Redesigning a minibinder against an SRPBCC family protein

The starting design was a helical minibinder of 73 residues that lay with its second helix across an SRPBCC family protein. The structures and binding effects described here were all inferred by computation, and none was observed in an experiment.

Target sequence, possibly a single domain of the protein: MDEDYGVTGAHTEVELLVDLTVDELWAAITDLSRLGEWSPECPYAAWLDGWTAPQVGARYEARNRFPNGLVTHVLCVVTAADPPYAFGWDVYGGDPETHEPFATWRYNLRPAVRPDQTVVRQSFTHGPGDSGARAAVRADPANATAILQGRLDQLRRNMKTTIGAMVCDVGRVRTEPA

Starting design: SHEERVELFIELLRKLKNSDNPDLQLSFPFTLGIAYTLVGAKGPADDYEPFANLSDEELDEFIEGMQEALAEA

Co-folded model of the target and the binder:
Amino acid sequence: MDEDYGVTGAHTEVELLVDLTVDELWAAITDLSRLGEWSPECPYAAWLDGWTAPQVGARYEARNRFPNGLVTHVLCVVTAADPPYAFGWDVYGGDPETHEPFATWRYNLRPAVRPDQTVVRQSFTHGPGDSGARAAVRADPANATAILQGRLDQLRRNMKTTIGAMVCDVGRVRTEPA
Amino acid sequence: SHEERVELFIELLRKLKNSDNPDLQLSFPFTLGIAYTLVGAKGPADDYEPFANLSDEELDEFIEGMQEALAEA
């Protein structure tokens, strides 16, 4: 526990008002084939084992590219799927039957005052599993707080960039009111 | 050679550590943590001697990624 350096349970989130309906944003969020077009960190994601859509227990894989150029492979298990309002997943560095998740992600969507707008909240919580962040703080424990806060800041920037790119692309192709 | 790879890897780690770009600075402890894990060593962050035990393939992957990242900054 003392060697955790506050990594387990570390949390960050963004909340944005966007110019898409809840259904439009839901469709973008759950379209894994397009995630790599929007995410600075995740160039690839795909459903596994015959899954094609978000359901609790559905599995998908992802590859993440980091600023140092390294690529990691993760397994994701859907933990919440209440279309079009909630989509959540846990992230594993290996088989979920033998590994703890190292990350829990959630999207929560609600209609804004205007029906063509959505309030989207995306959150990250670091789980008990092994991760790059855990390895980093163990390698340099004197700077653990700065490392962890730096990663949480980076994640918030990545979340905003991803959501912004989704909104830009989806808004561009829809018919605008005259 | 292997020794040249290790020397270059360590040089690139120092460039990440000293970068003015916060994402590159953050990459220093992340790269360090991954490298220690691969060679089965533990910190603290000022001991690079165990990285002689990285394979040429591991070193080439790190070096390519770090050089590309530093060139973009």
């Amino acid at each position: 526990m003392d060697e955790d350096y506050g990594v387990t349970g570390a949390h960050t989130e963004v909340e944005l008002l966007v110019d898409l309906t809840v259904d439009e944003l839901w469709a973008a969020i759950t379209d894994l084939s397009r995630l790599g077009e929007w995410s600075p960190e995740c160039p690839y994601a795909a459903w596994l084992d015959g899954w094609t859509a978000p359901q609790v227990g559905a599995r998908y894989e992802a590859r993440n590219r980091f600023p140092n150029g390294l690529v990691t492979h993760v397994l994701c298990v859907v933990t919440a799927a209440d279309p079009p309002y909630a989509f959540g997943w846990d992230v594993y560095g290996g088989d979920p039957e033998t590994h703890e998740p190292f990350a829990t992600w959630r999207y929560n969507l609600r209609p804004a005052v205007r029906p063509d707008q959505t309030v989207v909240r995306q959150s990250f919580t670091h789980g008990p599993g092994d991760s790059g962040a855990r390895a980093a703080v163990r390698a340099d424990p004197a700077n653990a707080t700065a490392i962890l806060q730096g990663r949480l800041d980076q994640l918030r920037r990545n979340m905003k960039t991803t959501i912004g790119a989704m909104v830009c692309d989806v808004g561009r192709v829809r018919t605008e009111p005259a | 050679s292997h020794e040249e790879r290790v020397e270059l890897f360590i040089e690139l780690l120092r460039k990440l550590k000293n970068s003015d770009n916060p994402d590159l600075q953050l990459s220093f402890p992340f790269t360090l943590g991954i490298a220690y894990t691969l060679v089965g060593a533990k910190g603290p962050a000022d001991d690079y001697e165990p990285f002689a035990n990285l394979s040429d393939e591991e070193l080439d992957e790190f070096i390519e990624g770090m050089q590309e990242a530093l060139a973009e900054a």

Helix 2 spanned two parts of the target. On the target's helical side, binder Asp23 formed a hydrogen bond with Gln154 and a salt bridge with Arg157, while binder Leu26 lay against Ile147, Gly150, Arg151 and Gln154. Binder Pro29 met Ile147, binder Phe30 sat among Gly132, Ala133, Ala136 and Arg151, and binder Leu32 and Tyr36 rested on Ala139.

On the other side, a target loop and its flanking strands presented Pro67 to binder Asp23, Asn68 to binder Ser27 and Thr31, and Leu70 to binder Ile34. Outside helix 2, the binder's Ala45 touched target Asp140, and its Met66 shared a backbone hydrogen bond with target Asn68. In each round, a script applied changes to the best design so far, called the parent.

Round 1. The changes were p.Gly33Tyr in helix 2 and p.Phe62Trp in helix 4, and against the parent the predicted binding was far worse. Gly33 had lain just within reach of target Ala135, Ala136 and Ala139, and Phe62 had grazed target Asn68. The variant could not be placed reliably on the target. Glycine lets helices approach closely, so a tyrosine ring may have lacked room, although the tryptophan could also have contributed.

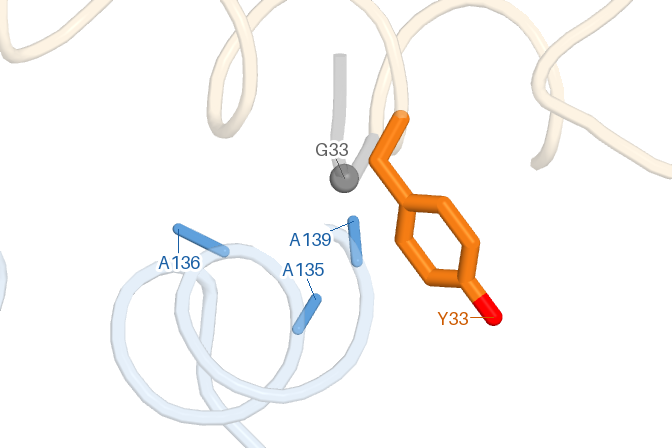
The p.Gly33Tyr change, with the old residue in gray, the new side chain in orange and target Ala135, Ala136 and Ala139 in blue. Only one of the repeated predictions is pictured each time, with dashes for its possible hydrogen bonds; the text follows the consensus of the predictions, so the two can differ.

Round 2. Of the parent and a variant with p.Leu26Tyr and p.Thr37Tyr, both in helix 2, the better predicted binder was the parent, by a wide margin. Leu26 had fitted against the target helix around Gly150, while Thr37 had only brushed target Ala135. No dependable binding arrangement emerged for the variant. A long, flat tyrosine may have suited the leucine's site poorly or crowded position 37.

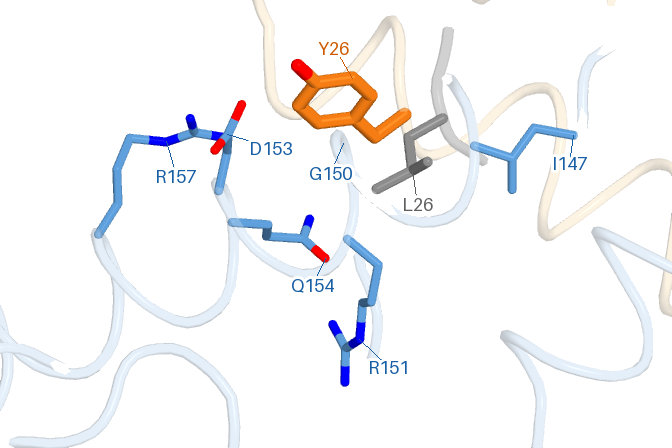
The p.Leu26Tyr change beside target Ile147, Gly150, Arg151, Asp153, Gln154 and Arg157.

Round 3. When p.Phe30Val in helix 2 and p.Glu61Ala and p.Phe62Pro in helix 4 were introduced into the parent, predicted binding was greatly weakened. Phe30 had reached from target Gly132 across to Arg151, whereas Glu61 and Phe62 had made only glancing contact with target Leu70 and Asn68, respectively. The variant's position on the target was uncertain. Valine probably could not fill the ring's space, and proline, which lacks a backbone amide hydrogen, may have disrupted helix 4.

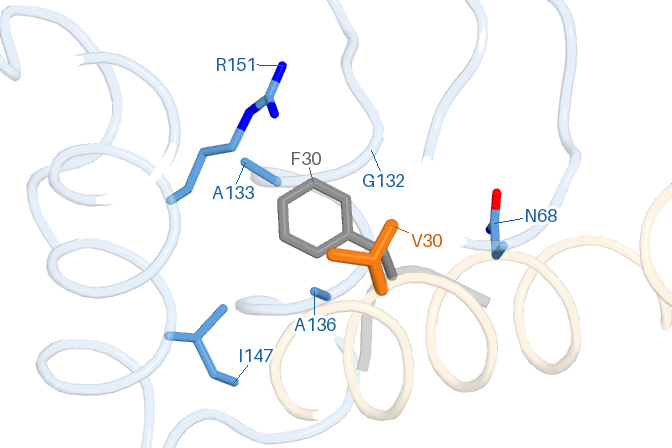
The p.Phe30Val change among target Asn68, Gly132, Ala133, Ala136, Ile147 and Arg151.

Round 4. The changes were p.Ser27Ala and p.Pro29Ala, both in helix 2, and against the parent the predicted binding was better. Ala27 still met target Asn68, and Ala29 still met target Ile147. Binder Phe30 gained contact with target Phe66, Pro67 and Asn68, while binder Asp23 left Pro67 and binder Ala45 left Asp140. Alanine favors a helix more than serine or proline does, so a more regular helix 2 may have seated the ring better. Both changes were carried forward.

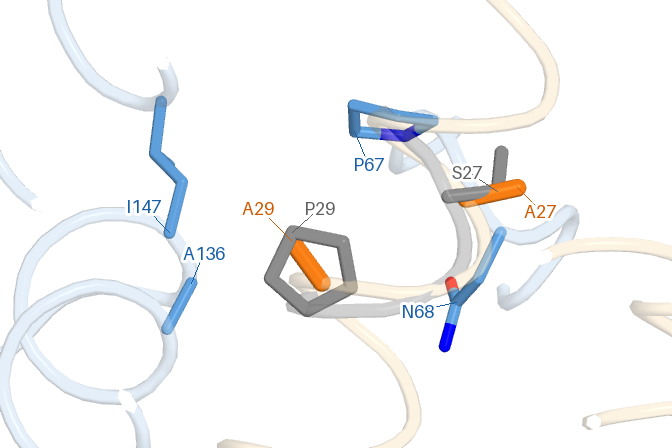
The p.Ser27Ala and p.Pro29Ala changes with target Pro67, Asn68, Ala136 and Ile147.

Round 5. Of the parent and a variant with p.Tyr36His in helix 2 and p.Ala69Val in helix 4, the better predicted binder was the variant. His36 kept the tyrosine's contact with target Ala139. Ala69 had scarcely reached target Pro67, but the larger valine rested against target Asn68. In the binder's loop, Pro44 met target Pro141 and Ala45 formed a backbone hydrogen bond with target Ala139. These additions plausibly outweighed the loss of contact between binder Phe30 and target Ala136, though neither change could be credited alone. The variant became the parent.

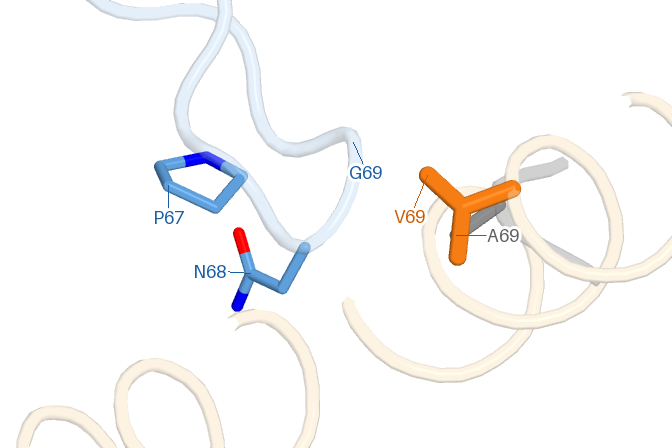
The p.Ala69Val change beside target Pro67, Asn68 and Gly69.

Round 6. When p.Ala29Val and p.Ile34Arg were introduced into the parent's helix 2, modelled binding was weakened. Val29 reached target Ala136 as well as Ile147. Ile34, however, had lain against target Phe66 and Gly132 in this parent, and arginine merely skimmed target Asn68, Leu70 and Ala135. Binder Ala27 and Thr31 lost their hold on Asn68, and binder Phe30 parted from Phe66. A charged group in a largely nonpolar site seemed the likelier cause. The parent was kept.

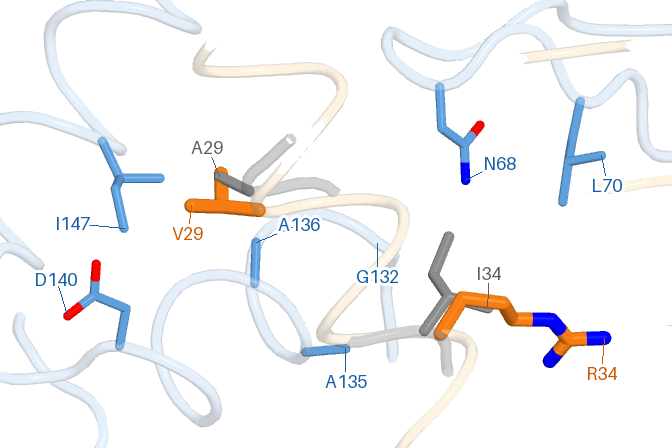
The p.Ile34Arg and p.Ala29Val changes with target Asn68, Leu70, Gly132, Ala135, Ala136 and Ile147.

Round 7. The changes were p.Ala29Ile and p.Phe30Trp, both in helix 2, and predicted binding was about equivalent to the parent's. Each larger side chain kept its predecessor's contacts and added target Ala136, while binder Leu26 lost target Ile147. This stretch apparently had room for more nonpolar bulk but gained nothing overall from it, and neither change was kept.

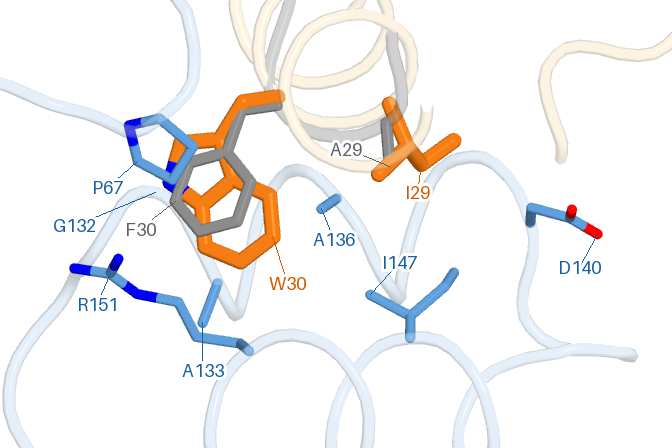
The p.Phe30Trp and p.Ala29Ile changes with target Pro67, Gly132, Ala133, Ala136, Ile147 and Arg151.

Round 8. Of the parent and a variant with p.Leu26Ser and p.Thr31Leu in helix 2, the parent was predicted to bind far better. No trustworthy complex was obtained, so only the old contacts offered clues. Serine was probably too small and polar to cover the target surface from Ile147 to Gln154, and leucine lacked the hydroxyl with which Thr31 could hydrogen-bond to target Asn68. The pair may therefore have loosened both sides of the interface at once.

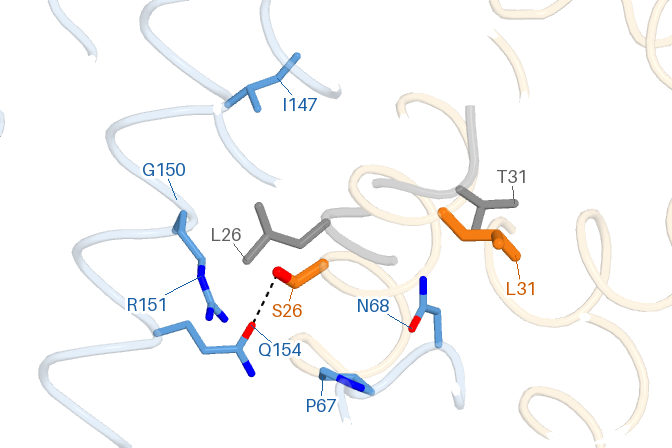
The p.Leu26Ser and p.Thr31Leu changes with target Pro67, Asn68, Ile147, Gly150, Arg151 and Gln154.

Round 9. When p.Gly33Phe and p.Thr37Trp were introduced into the parent, expected binding was greatly weakened. These positions, one turn apart on helix 2, had both faced target Ala135 with only faint contact. The variant found no convincing seat on the target. As in round 1, light contact probably did not mean free space, and the rigid rings may have held the helices apart.

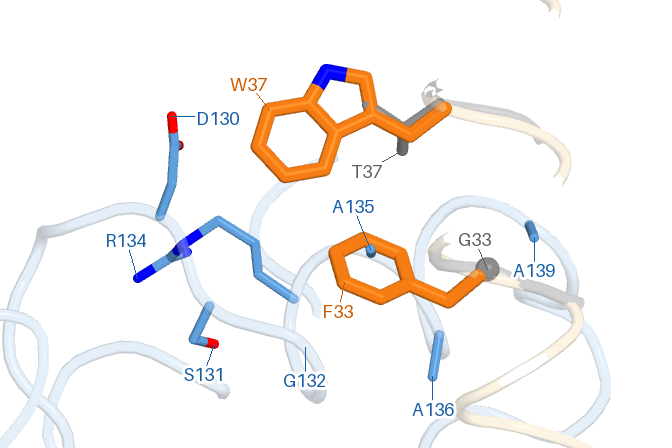
The p.Gly33Phe and p.Thr37Trp changes, laid onto the parent's pose, near target Asp130, Ser131, Gly132, Arg134, Ala135, Ala136 and Ala139.

Round 10. The changes were p.Phe30His in helix 2 and p.Glu68Leu in helix 4, and against the parent the computed binding was worse. His30 hydrogen-bonded to the backbone of target Ala133 and reached Ala136, but gave up target Phe66 and Arg151. Binder Glu68 had formed a salt bridge with target Arg65, which uncharged leucine could not replace. The binder loop's contacts with target Pro141 and Ala139 also disappeared. Either the smaller, more polar ring or the missing charge could have been responsible, and the parent stayed.

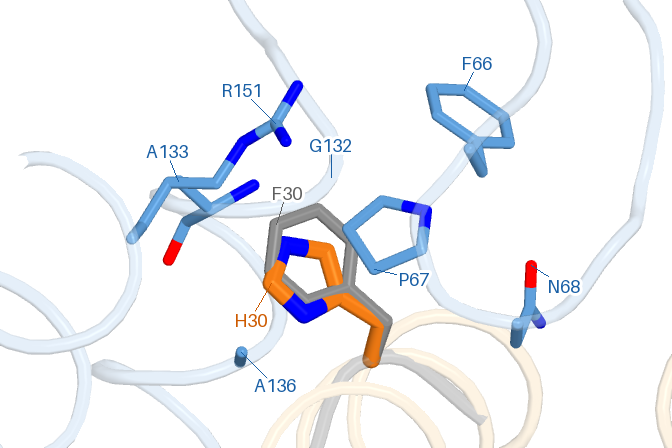
The p.Phe30His change among target Phe66, Pro67, Asn68, Gly132, Ala133, Ala136 and Arg151.

Round 11. Of the parent and a variant with p.Phe30Tyr and p.His36Leu in helix 2, neither was clearly the better predicted binder. Tyr30 kept all the phenylalanine's contacts, reached target Ala136 and hydrogen-bonded to the backbone of target Ala133. Leu36 hardly met target Ala139, where histidine had rested. The binder loop again let go of Pro141 and Ala139, and binder Leu26 lost target Gly150. Gains and losses may have cancelled, and the parent was retained.

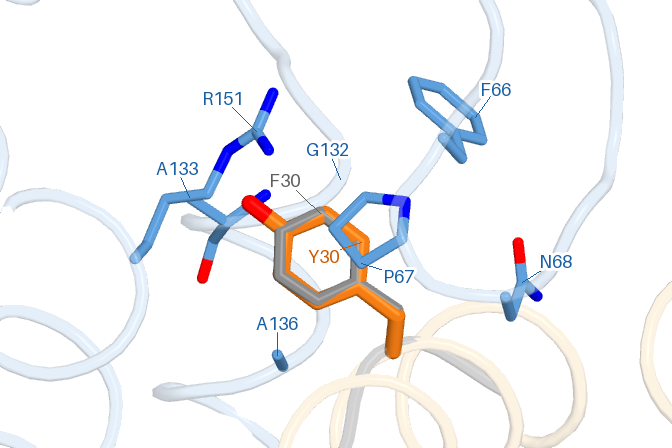
The p.Phe30Tyr change among target Phe66, Pro67, Asn68, Gly132, Ala133, Ala136 and Arg151.

Round 12. When p.Pro44Asn in the loop and p.Glu61Leu and p.Phe62Arg in helix 4 were introduced into the parent, predicted binding was essentially unchanged. Pro44 had leaned on target Pro141, whereas asparagine found no lasting partner. Phe62 had by then settled on target Leu70, and as Arg62 largely withdrew from it, nonpolar Leu61 moved in, perhaps compensating. Binder Leu26, Ala27 and Phe30 lost target Ile147, Asn68 and Phe66, respectively. The contacts did not explain why these losses cost so little. The changes were not kept.

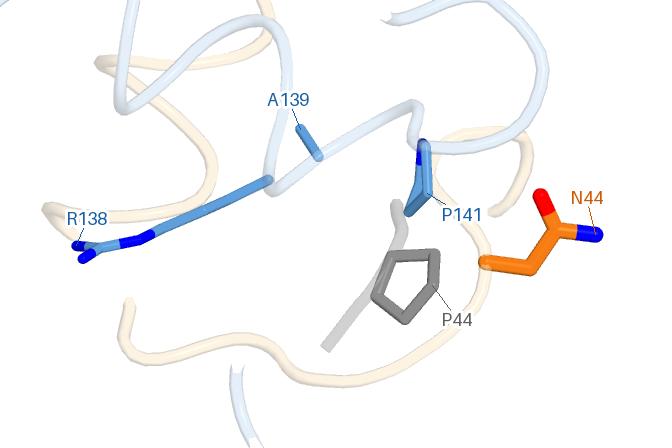
The p.Pro44Asn change near target Arg138, Ala139 and Pro141.

Round 13. The changes were p.Thr31Ser, p.Ile34Met and p.Thr37Glu, all in helix 2, and against the parent the predicted binding was better. Ser31 preserved the hydrogen bond to target Asn68. Flexible, nonpolar Met34 kept target Phe66 and exchanged Gly132 for Leu70. Where threonine had only brushed target Ala135, Glu37 lay along it and formed a salt bridge with target Arg138. Binder Asp23, Phe30 and Leu32 also drew against target Gln154, Ala136 and Ala139, respectively. The new charge pair was a plausible contributor but was never tested alone. All three changes were carried forward.

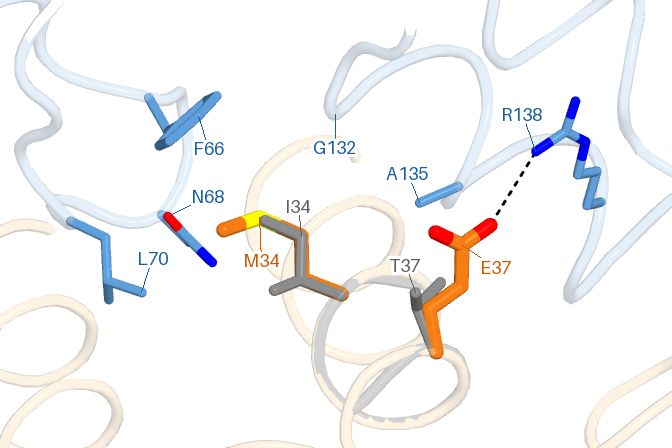
The p.Ile34Met and p.Thr37Glu changes with target Phe66, Asn68, Leu70, Gly132, Ala135 and Arg138.

Round 14. Of the parent and a variant with p.Asp23Tyr in helix 2 and p.Phe62Ser in helix 4, the better predicted binder was the parent. Tyr23 lay against target Gln154 and Arg157 and hydrogen-bonded to the arginine, but the aspartate's salt bridge and its hydrogen bond to Gln154 were gone. Target Leu70 lost most of its contact with position 62 and also lost binder Met34, while binder Leu26 gained target Pro67. Removing the charge, uncovering Leu70 or both may have caused the decline.

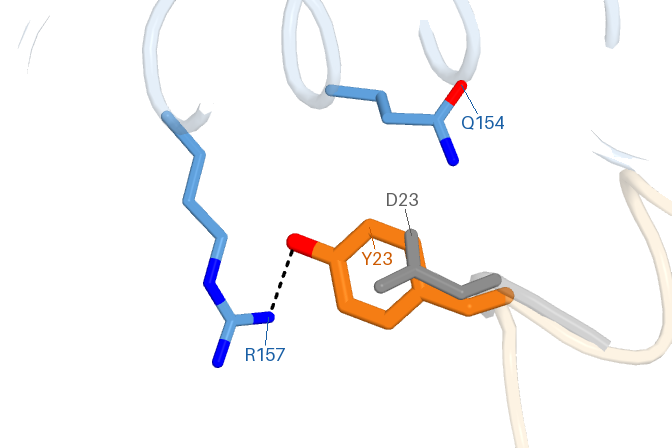
The p.Asp23Tyr change beside target Gln154 and Arg157.

Round 15. When p.Gly33Trp in helix 2 and p.Phe62Met in helix 4 were introduced into the parent, modelled binding was greatly weakened. Met62 kept the contact with target Leu70. Unlike glycine, Trp33 pressed against target Gly132, Ala135 and Ala136 and hydrogen-bonded to the Gly132 backbone. Binder Leu26 gained target Pro67, but binder Phe30 lost target Arg151, and binder Leu32 and His36 both left target Ala139. The ring probably made its own contacts by wedging its neighbors away, consistent with rounds 1 and 9. The parent stood.

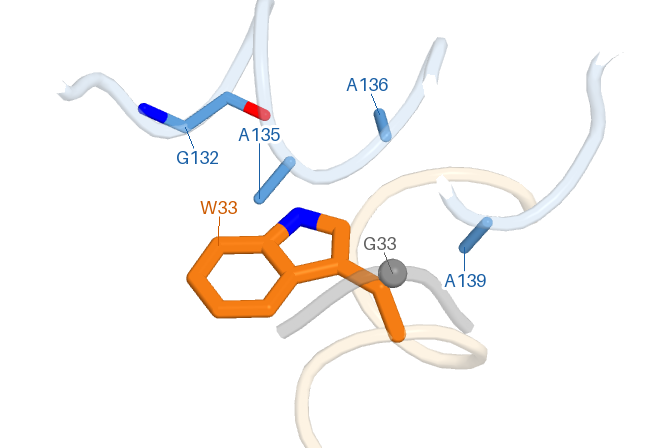
The p.Gly33Trp change beside target Gly132, Ala135, Ala136 and Ala139.

The best design overall came from round 13 and was predicted to bind far better than the starting design, with a confidently modelled interface. It carried p.Ser27Ala, p.Pro29Ala, p.Thr31Ser, p.Ile34Met, p.Tyr36His, p.Thr37Glu and p.Ala69Val.

Final design: SHEERVELFIELLRKLKNSDNPDLQLAFAFSLGMAHELVGAKGPADDYEPFANLSDEELDEFIEGMQEVLAEA

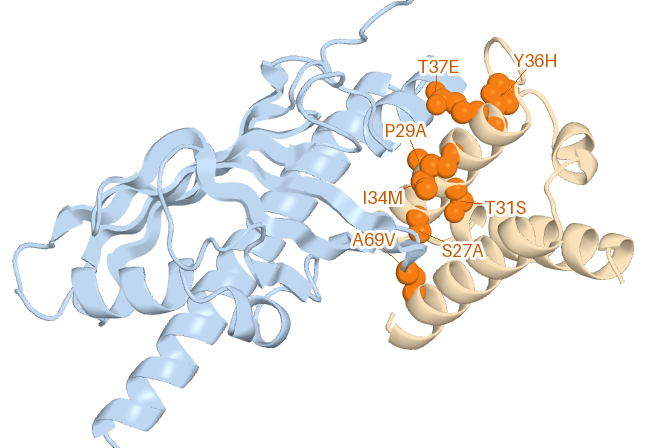
The whole final complex, with the target in pale blue, the binder in pale orange and the side chains that differ from the start as orange spheres.

For this target, the predictions favored a close-fitting helix 2 with a nonpolar center and acidic ends. The center called for leucine at binder position 26, a large aromatic ring at 30 (phenylalanine, with tyrosine and tryptophan apparently tolerated) and methionine or isoleucine at 34. Around these, the preferred binder had alanine at 27 and 29, glycine at 33, a small hydroxyl side chain at 31 for target Asn68, and Leu32 and His36 over target Ala139. At the ends, binder Asp23 and Glu37 paired with target Arg157 and Arg138.

Helix 4 supported this with nonpolar cover for target Leu70, with Val69 and the Met66 backbone at target Asn68, and with Glu68 and Glu72 opposite target Arg65. The binder loop's contact with target Pro141 appeared more dispensable. The predictions most consistently disfavored variants with an aromatic ring at 33. They also went against those with a ring at 37, tyrosine or serine at 26, valine or histidine at 30, leucine at 31, arginine at 34, proline within a contacting helix, or no acid at 23 or 68. Because every round combined changes, each of these preferences remained an inference.